Shaping a minibinder against a Clostridium HNH endonuclease

The target is an HNH endonuclease from Clostridium, possibly a single domain of it: MSEKYCNECGTSYGVELHHIMSRKQLKPLEDCKHNHVNLCYNHHRDHKTGIHHNRKLYLKYRLIFQNYLEMHLLKDYLTREEIKAVLEIKDKPLDRLLKSITMHKGKYAREDVIIKCMADKKVTEDEILELEL

The starting design is a minibinder of 93 residues: MTEFDRELLEELLEAIRKLRELVKSTDDPEEKRKYAKRAAIFMMSQEAVDSDESEEEREYARRKLKEIKEAKDRGDYDRFFDLLEDLVKIELR

Predicted structure:
């Protein structure tokens, strides 16, 4: 608890948990630890530098979460249990997440899962280019 | 490098290794190209979130990217994946 560090700058001062995909955007991933990041006041709540007011920082963490999904959902089609192992969430939230995704022979297409986990809006190529600038 | 940054690079390396195994497990040239392309995209996406690279690191990566692209284009996937893994391992040191 007292050993939490800001993922952006490494300070231990004023560190809070931030949800990359907010509970309003995607409730089923509330307890997904890969959807969590620790951020200090400067990178979380500050009115200029905090993630709620800094578009590059916002896009950076959305891309970090998207990269996690892309890297761990490697098969074109995945079973429910494979998806559960990657997201590490309980059965009820997982069922809520997956209920709108069409199955193909009992499996879920990786792209549909990733898009759903990104609240139907992946980080685009233009947004990735924006980060590089 | 933060512990978080190290974990991201370790996850990248593991994903690249898994894609390498998928390339070895198929005889379909189109599937091989798909998995190799995915590995290249993972590398580029991770570079987009890494703002701490020195100019020396960028120059080294640029030279290696040419070798990586040439290996991918000729279907030399052993060299392609060797080069990708080496780039990530250098960052992990």
């Amino acid at each position: 608890m007292s050993e939490k560090y800001c993922n952006e700058c490494g300070t231990s001062y004023g560190v809070e948990l931030h949800h990359i995909m907010s509970r309003k955007q995607l409730k089923p991933l509330e307890d997904c630890k890969h959807n969590h990041v620790n951020l200090c006041y400067n990178h979380h709540r500050d009115h200029k530098t905090g993630i709620h007011h800094n578009r590059k920082l916002y896009l950076k963490y959305r891309l970090i979460f998207q990269n996690y999904l892309e890297m761990h959902l490697l098969k074109d089609y995945l079973t429910r249990e494979e998806i559960k192992a990657v997201l590490e969430i309980k059965d009820k939230p997982l069922d809520r997440l997956l209920k709108s995704i069409t199955m193909h022979k009992g499996k879920y297409a990786r792209e549909d899962v990733i898009i759903k986990c990104m609240a139907d809006k992946k980080v685009t190529e233009d947004e990735i280019l924006e980060l590089e600038l | 490098m933060t512990e978080f940054d190290r974990e991201l690079l370790e996850e990248l390396l593991e994903a690249i290794r898994k894609l390498r195994e998928l390339v070895k497990s198929t005889d379909d040239p189109e599937e091989k190209r798909k998995y190799a392309k995915r590995a290249a995209i993972f590398m580029m996406s991770q570079e987009a979130v890494d703002s701490d690279e020195s100019e020396e690191e960028r120059e080294y990566a640029r030279r290696k990217l040419k070798e990586i692209k040439e290996a991918k284009d000729r279907g030399d996937y052993d060299r392609f994946f060797d080069l990708l893994e080496d780039l990530v391992k250098i960052e992990l040191r």

The site is largely helical. The target's K60, L63, I64, N67, Y68, E70, M71 and H72 lead into a loop bearing L74 and D76, with N7, R110, I128, L131 and E132 nearby. The binder faces this surface with its first two helices. Every structure and outcome here is a computed prediction, and none comes from an experiment.

We begin with F4V, in the binder's first helix, where phenylalanine rests against the target's N7 and I64. This candidate underperforms the starting design in silico. Valine holds no steady contact, and the binder's L8 also loses I64, so the shorter side chain probably lacks the reach.

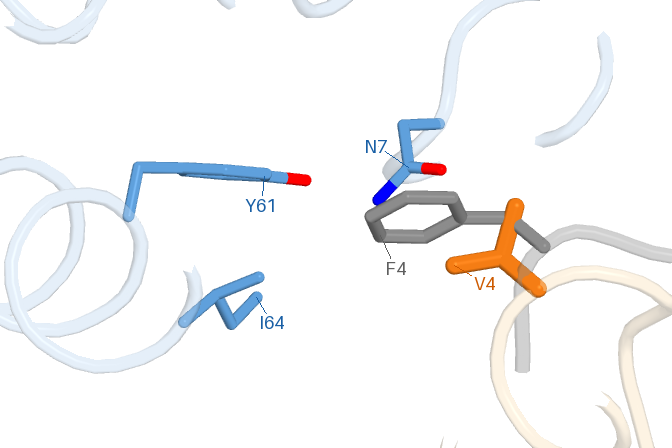
F4V beside the target's N7, Y61 and I64, with the old side chain gray, the new one orange and target residues blue. Throughout, dashed lines are the polar contacts of just the one model drawn; the discussion ignores those that don't recur across predictions.

L19W, farther along that helix, replaces a leucine touching the target's L74. In silico, it underperforms by a wide margin. Tryptophan still meets L74, but the binder's F4 and L8 both leave the target's I64. The bulky ring may shift the whole helix.

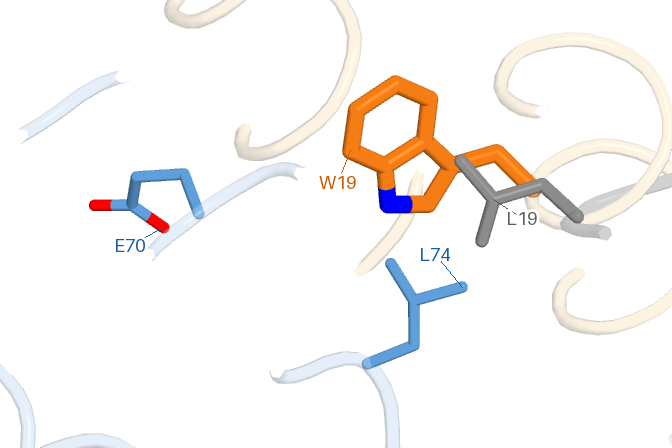
L19W with the target's E70 and L74.

In the second helix, F42Y adds a hydroxyl to a ring lying against the target's E70, M71 and L74. The candidate underperforms in silico. Tyrosine hydrogen-bonds to E70, including its backbone, and keeps M71 but loses L74. The new bonds apparently cannot pay for a larger, more polar group here.

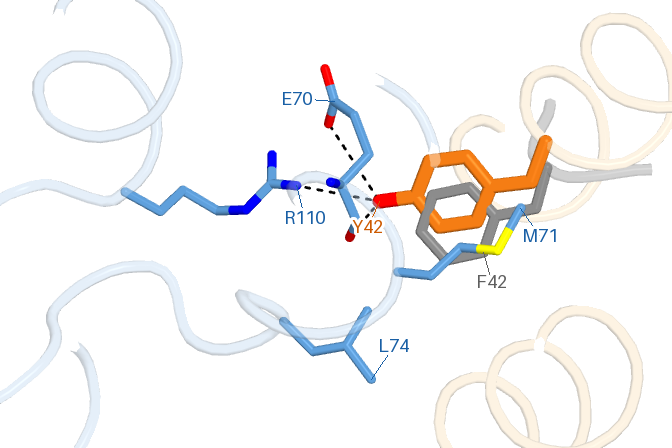
F42Y among the target's E70, M71, L74 and R110.

F4L puts leucine in place of the ring that contacts the target's N7 and I64. It underperforms the running best, still the starting design, in silico. Leucine only grazes N7 and misses I64. As with valine, being hydrophobic seems insufficient without the ring's reach.

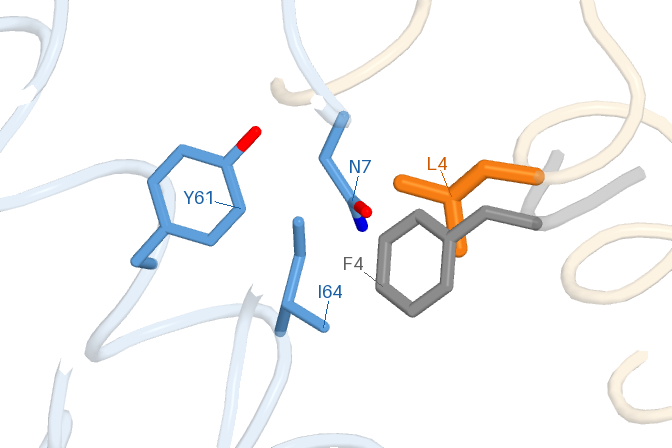
F4L near the target's N7, Y61 and I64.

V49E changes a second-helix valine nestled among the target's K60, L63 and I64. The result underperforms heavily in silico, and the binder cannot be placed on the target with confidence. Although K60 offers an opposite charge, pressing a carboxylate against L63 and I64 is probably too costly.

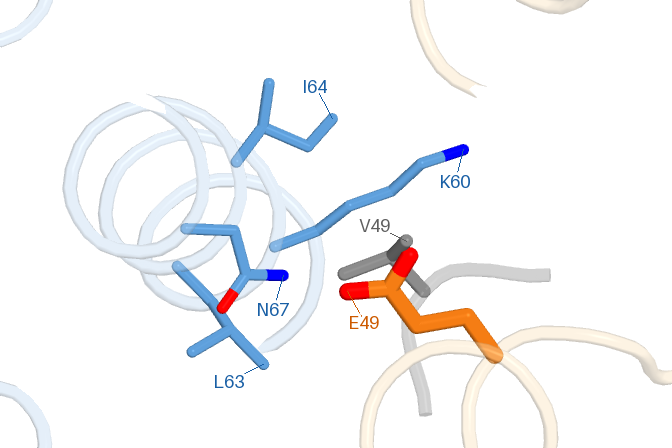
V49E, overlaid on the earlier design's pose, with the target's K60, L63, I64 and N67.

F42L exchanges the ring against the target's E70, M71 and L74 for leucine. This candidate outperforms the starting design in silico and becomes the running best. Leucine keeps E70 and M71, while the binder's M44 and S45 reach the target's I128 and L63. A smaller side chain may let the second helix settle closer.

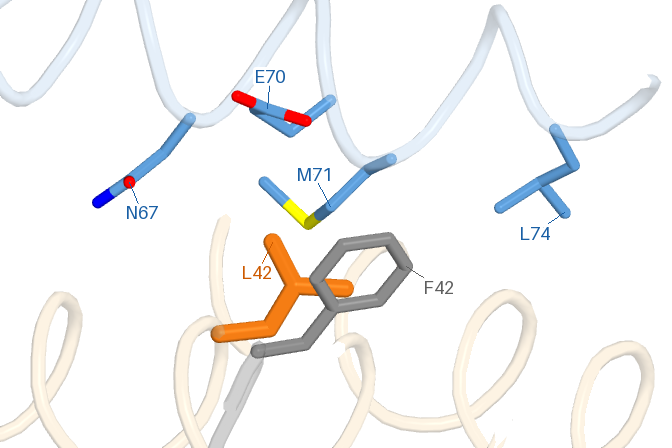
F42L with the target's N67, E70, M71 and L74.

On that background, A15K alters a first-helix alanine touching the target's M71. It underperforms badly in silico, and no reliable bound arrangement emerges. A long, charged lysine likely has no room in this close hydrophobic contact.

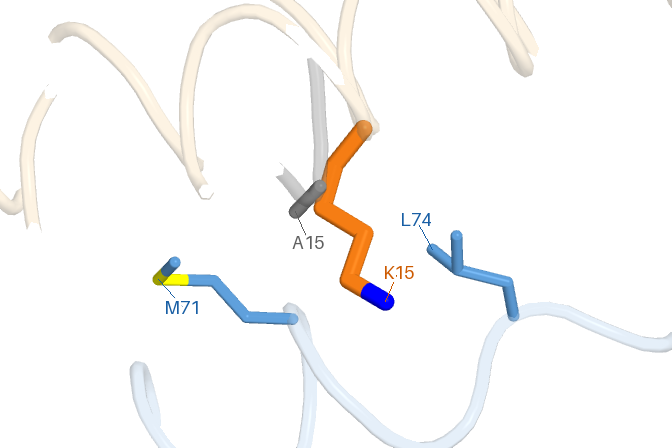
A15K next to the target's M71 and L74.

Q46M replaces a second-helix glutamine that just brushes the target's N67. In silico, the running best outperforms it. Methionine contacts N67 and M71, and the backbone of the binder's S45 hydrogen-bonds to N67. However, the binder's F4, L42 and A48 lose the target's I64, E70 and L131, respectively, so the local gain may cost fit elsewhere.

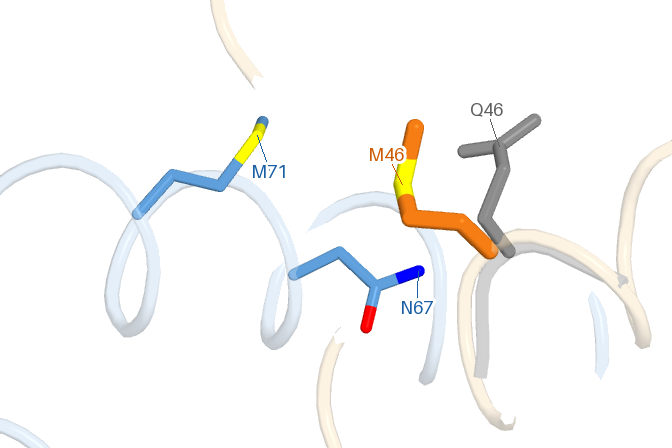
Q46M facing the target's N67 and M71.

A48Y enlarges a second-helix alanine that sits against the target's L131 and E132. The candidate underperforms sharply in silico. Tyrosine touches the same residues, so the contacts alone do not explain the drop, though crowding is plausible.

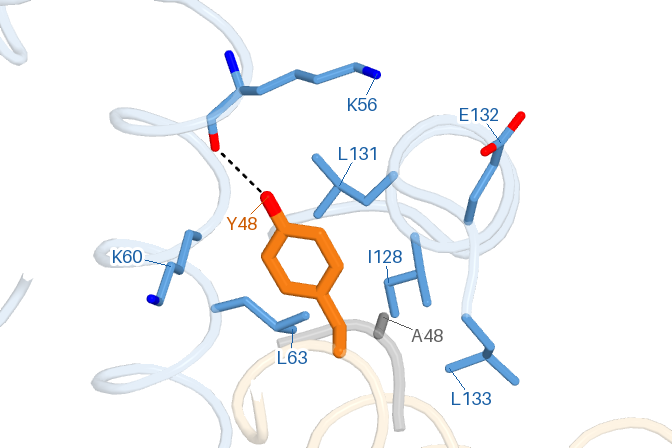
A48Y with the target's K56, K60, L63, I128, L131, E132 and L133.

A48E gives the same alanine, beside the target's L131 and E132, a negative charge. This too underperforms by a large margin in silico. Glutamate keeps those neighbors and adds I128, which the binder's M44 loses, but it lies close to the like charge of E132. Repulsion may contribute, and both substitutions suggest little room here.

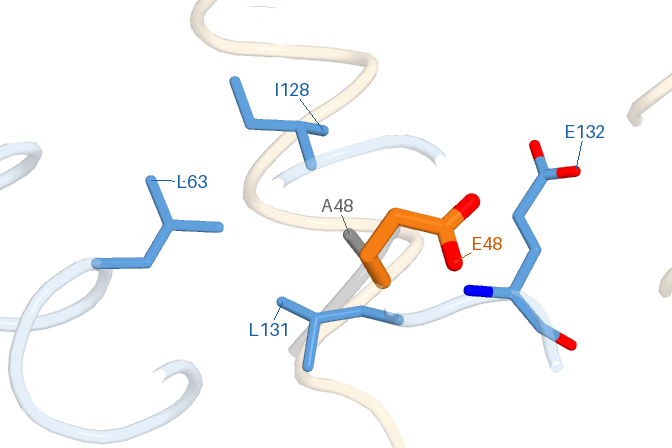
A48E with the target's L63, I128, L131 and E132.

D5M changes a first-helix aspartate that has no lasting contact with the target. It outperforms the running best in silico and is carried forward with F42L. Methionine makes no steady contact either, and the binder's L42 loses the target's E70, so the contacts do not account for the gain. Methionine does generally favor helices more than aspartate, which might help.

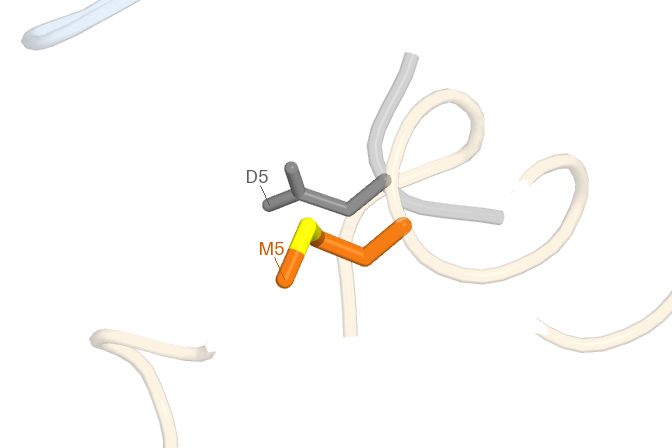
D5M, with no target residue near enough to be drawn.

R38N replaces a second-helix arginine that forms a salt bridge with the target's D76, hydrogen-bonds to the backbone of L74 and lies against the similarly charged R110. The mutation underperforms in silico. Asparagine merely skims R110, although the binder's L42 regains E70. The lost bonds to the target's loop probably outweigh any relief from repulsion.

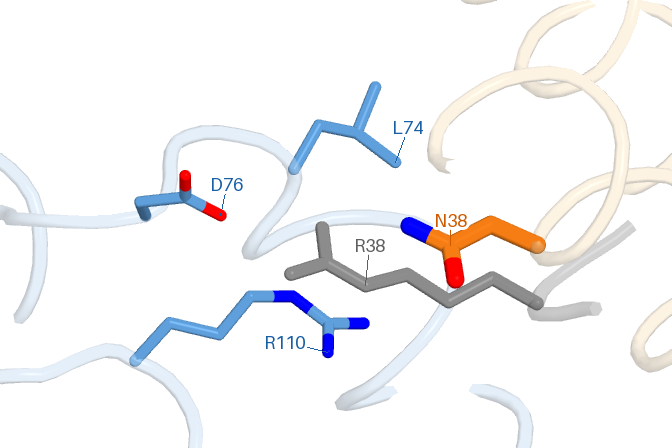
R38N with the target's L74, D76 and R110.

L42V shortens the leucine that now contacts the target's N67 and M71. In silico it outperforms the running best, so valine is kept alongside D5M. Valine touches N67, E70 and M71, and its backbone hydrogen-bonds to N67. The binder's S45 also reaches N67, and its K34 rests against the target's D76. The series from tyrosine through phenylalanine and leucine to valine suggests that less bulk allows a closer fit.

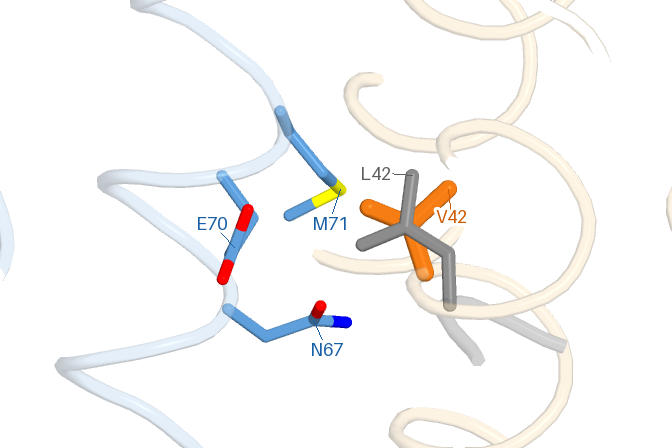
L42V against the target's N67, E70 and M71.

Q46N trims the glutamine in faint contact with the target's N67. This candidate underperforms in silico. Asparagine meets N67 just as faintly. The binder's M44 and A48 pick up the target's I128 and L131, while its L8 loses I64. The cause is unclear, though both replacements for glutamine loosen a first-helix contact with I64.

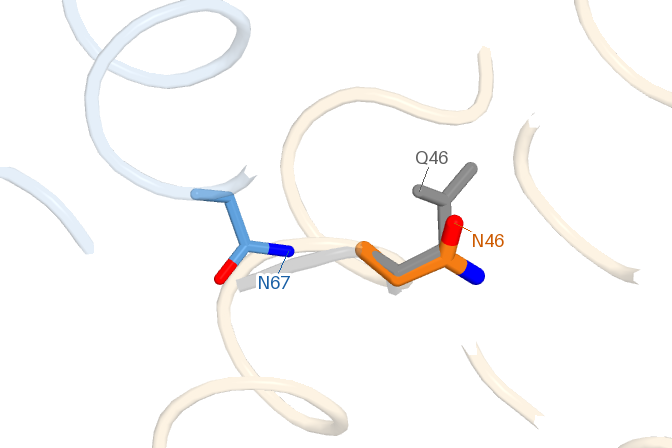
Q46N near the target's N67.

A15K returns, now on the design carrying M5 and V42, again replacing the alanine against the target's M71. Once more it underperforms severely in silico, with no dependable placement of the binder. The repeat supports the idea that lysine is too large or too charged for this spot.

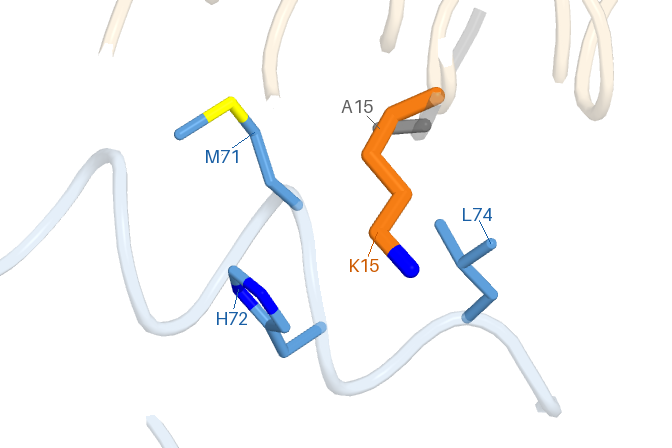
A15K with the target's M71, H72 and L74.

L12F swaps a first-helix leucine, which also touches the target's M71, for an aromatic ring. The running best outperforms it by far in silico. Phenylalanine keeps M71, while the binder's S45 loses the target's N67. That modest change hardly explains the drop, but the ring may wedge the surfaces apart.

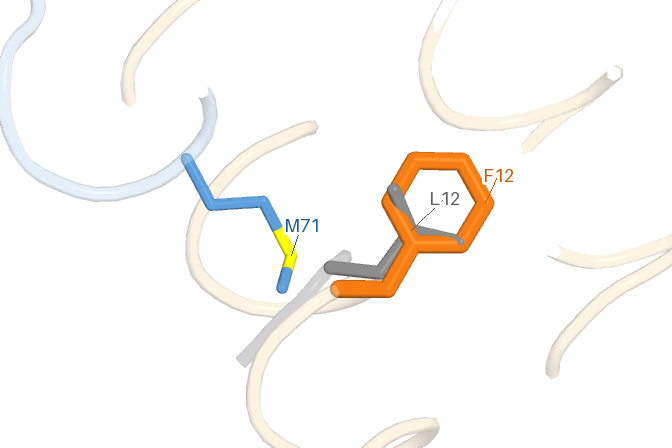
L12F against the target's M71.

S51T adds a methyl group to a binder loop serine that hydrogen-bonds to the target's K60. It roughly matches the running best in silico and is not kept. Threonine makes the same bond, suggesting that the hydroxyl serves equally well on either side chain.

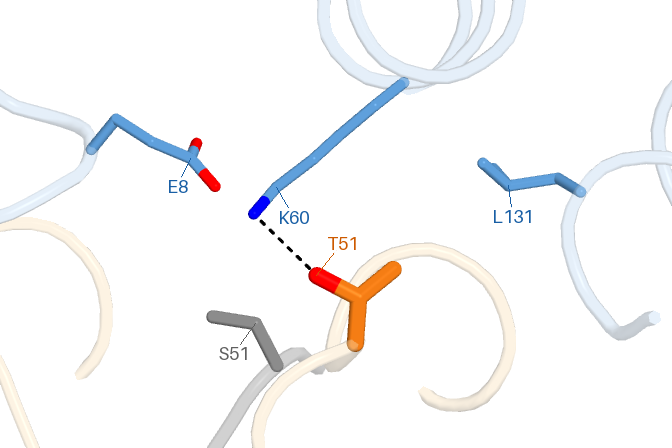
S51T with the target's E8, K60 and L131.

The best design overall is D5M+F42V, with valine reached by way of leucine. It far outperforms the starting design in silico, and its interface is predicted with confidence.

Its sequence is: MTEFMRELLEELLEAIRKLRELVKSTDDPEEKRKYAKRAAIVMMSQEAVDSDESEEEREYARRKLKEIKEAKDRGDYDRFFDLLEDLVKIELR

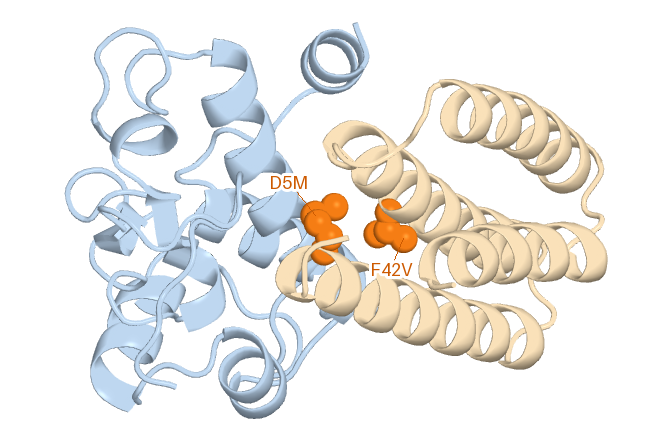
The whole final complex, with the target pale blue, the binder pale orange and the side chains that differ from the start as orange spheres.

So what does this target want from a binder? The predictions favor a close hydrophobic fit along its helical face. Around the target's I64, that means the binder's aromatic F4, supported by L8, and a compact, nonpolar V49. Around the target's M71, it means leucine at binder position 12, alanine at 15 and a small hydrophobic residue at 42, where valine does best of those tried. The binder's L19 suits the target's L74, and its A48 suits the tight spot by E132.

Polar contacts complete the modelled interface. The binder's K34 and R38 pair with the target's D76, and serine or threonine at 51 bonds to the target's K60. The predictions also prefer glutamine at binder position 46 and methionine at 5, for reasons the contacts leave open. They disfavor bigger rings at 12, 19, 42 and 48, the charged residues tried at 15, 48 and 49, and shorter side chains at 4 and 38. An added contact is no guarantee of better predicted binding if the rest of the interface has to move to make room.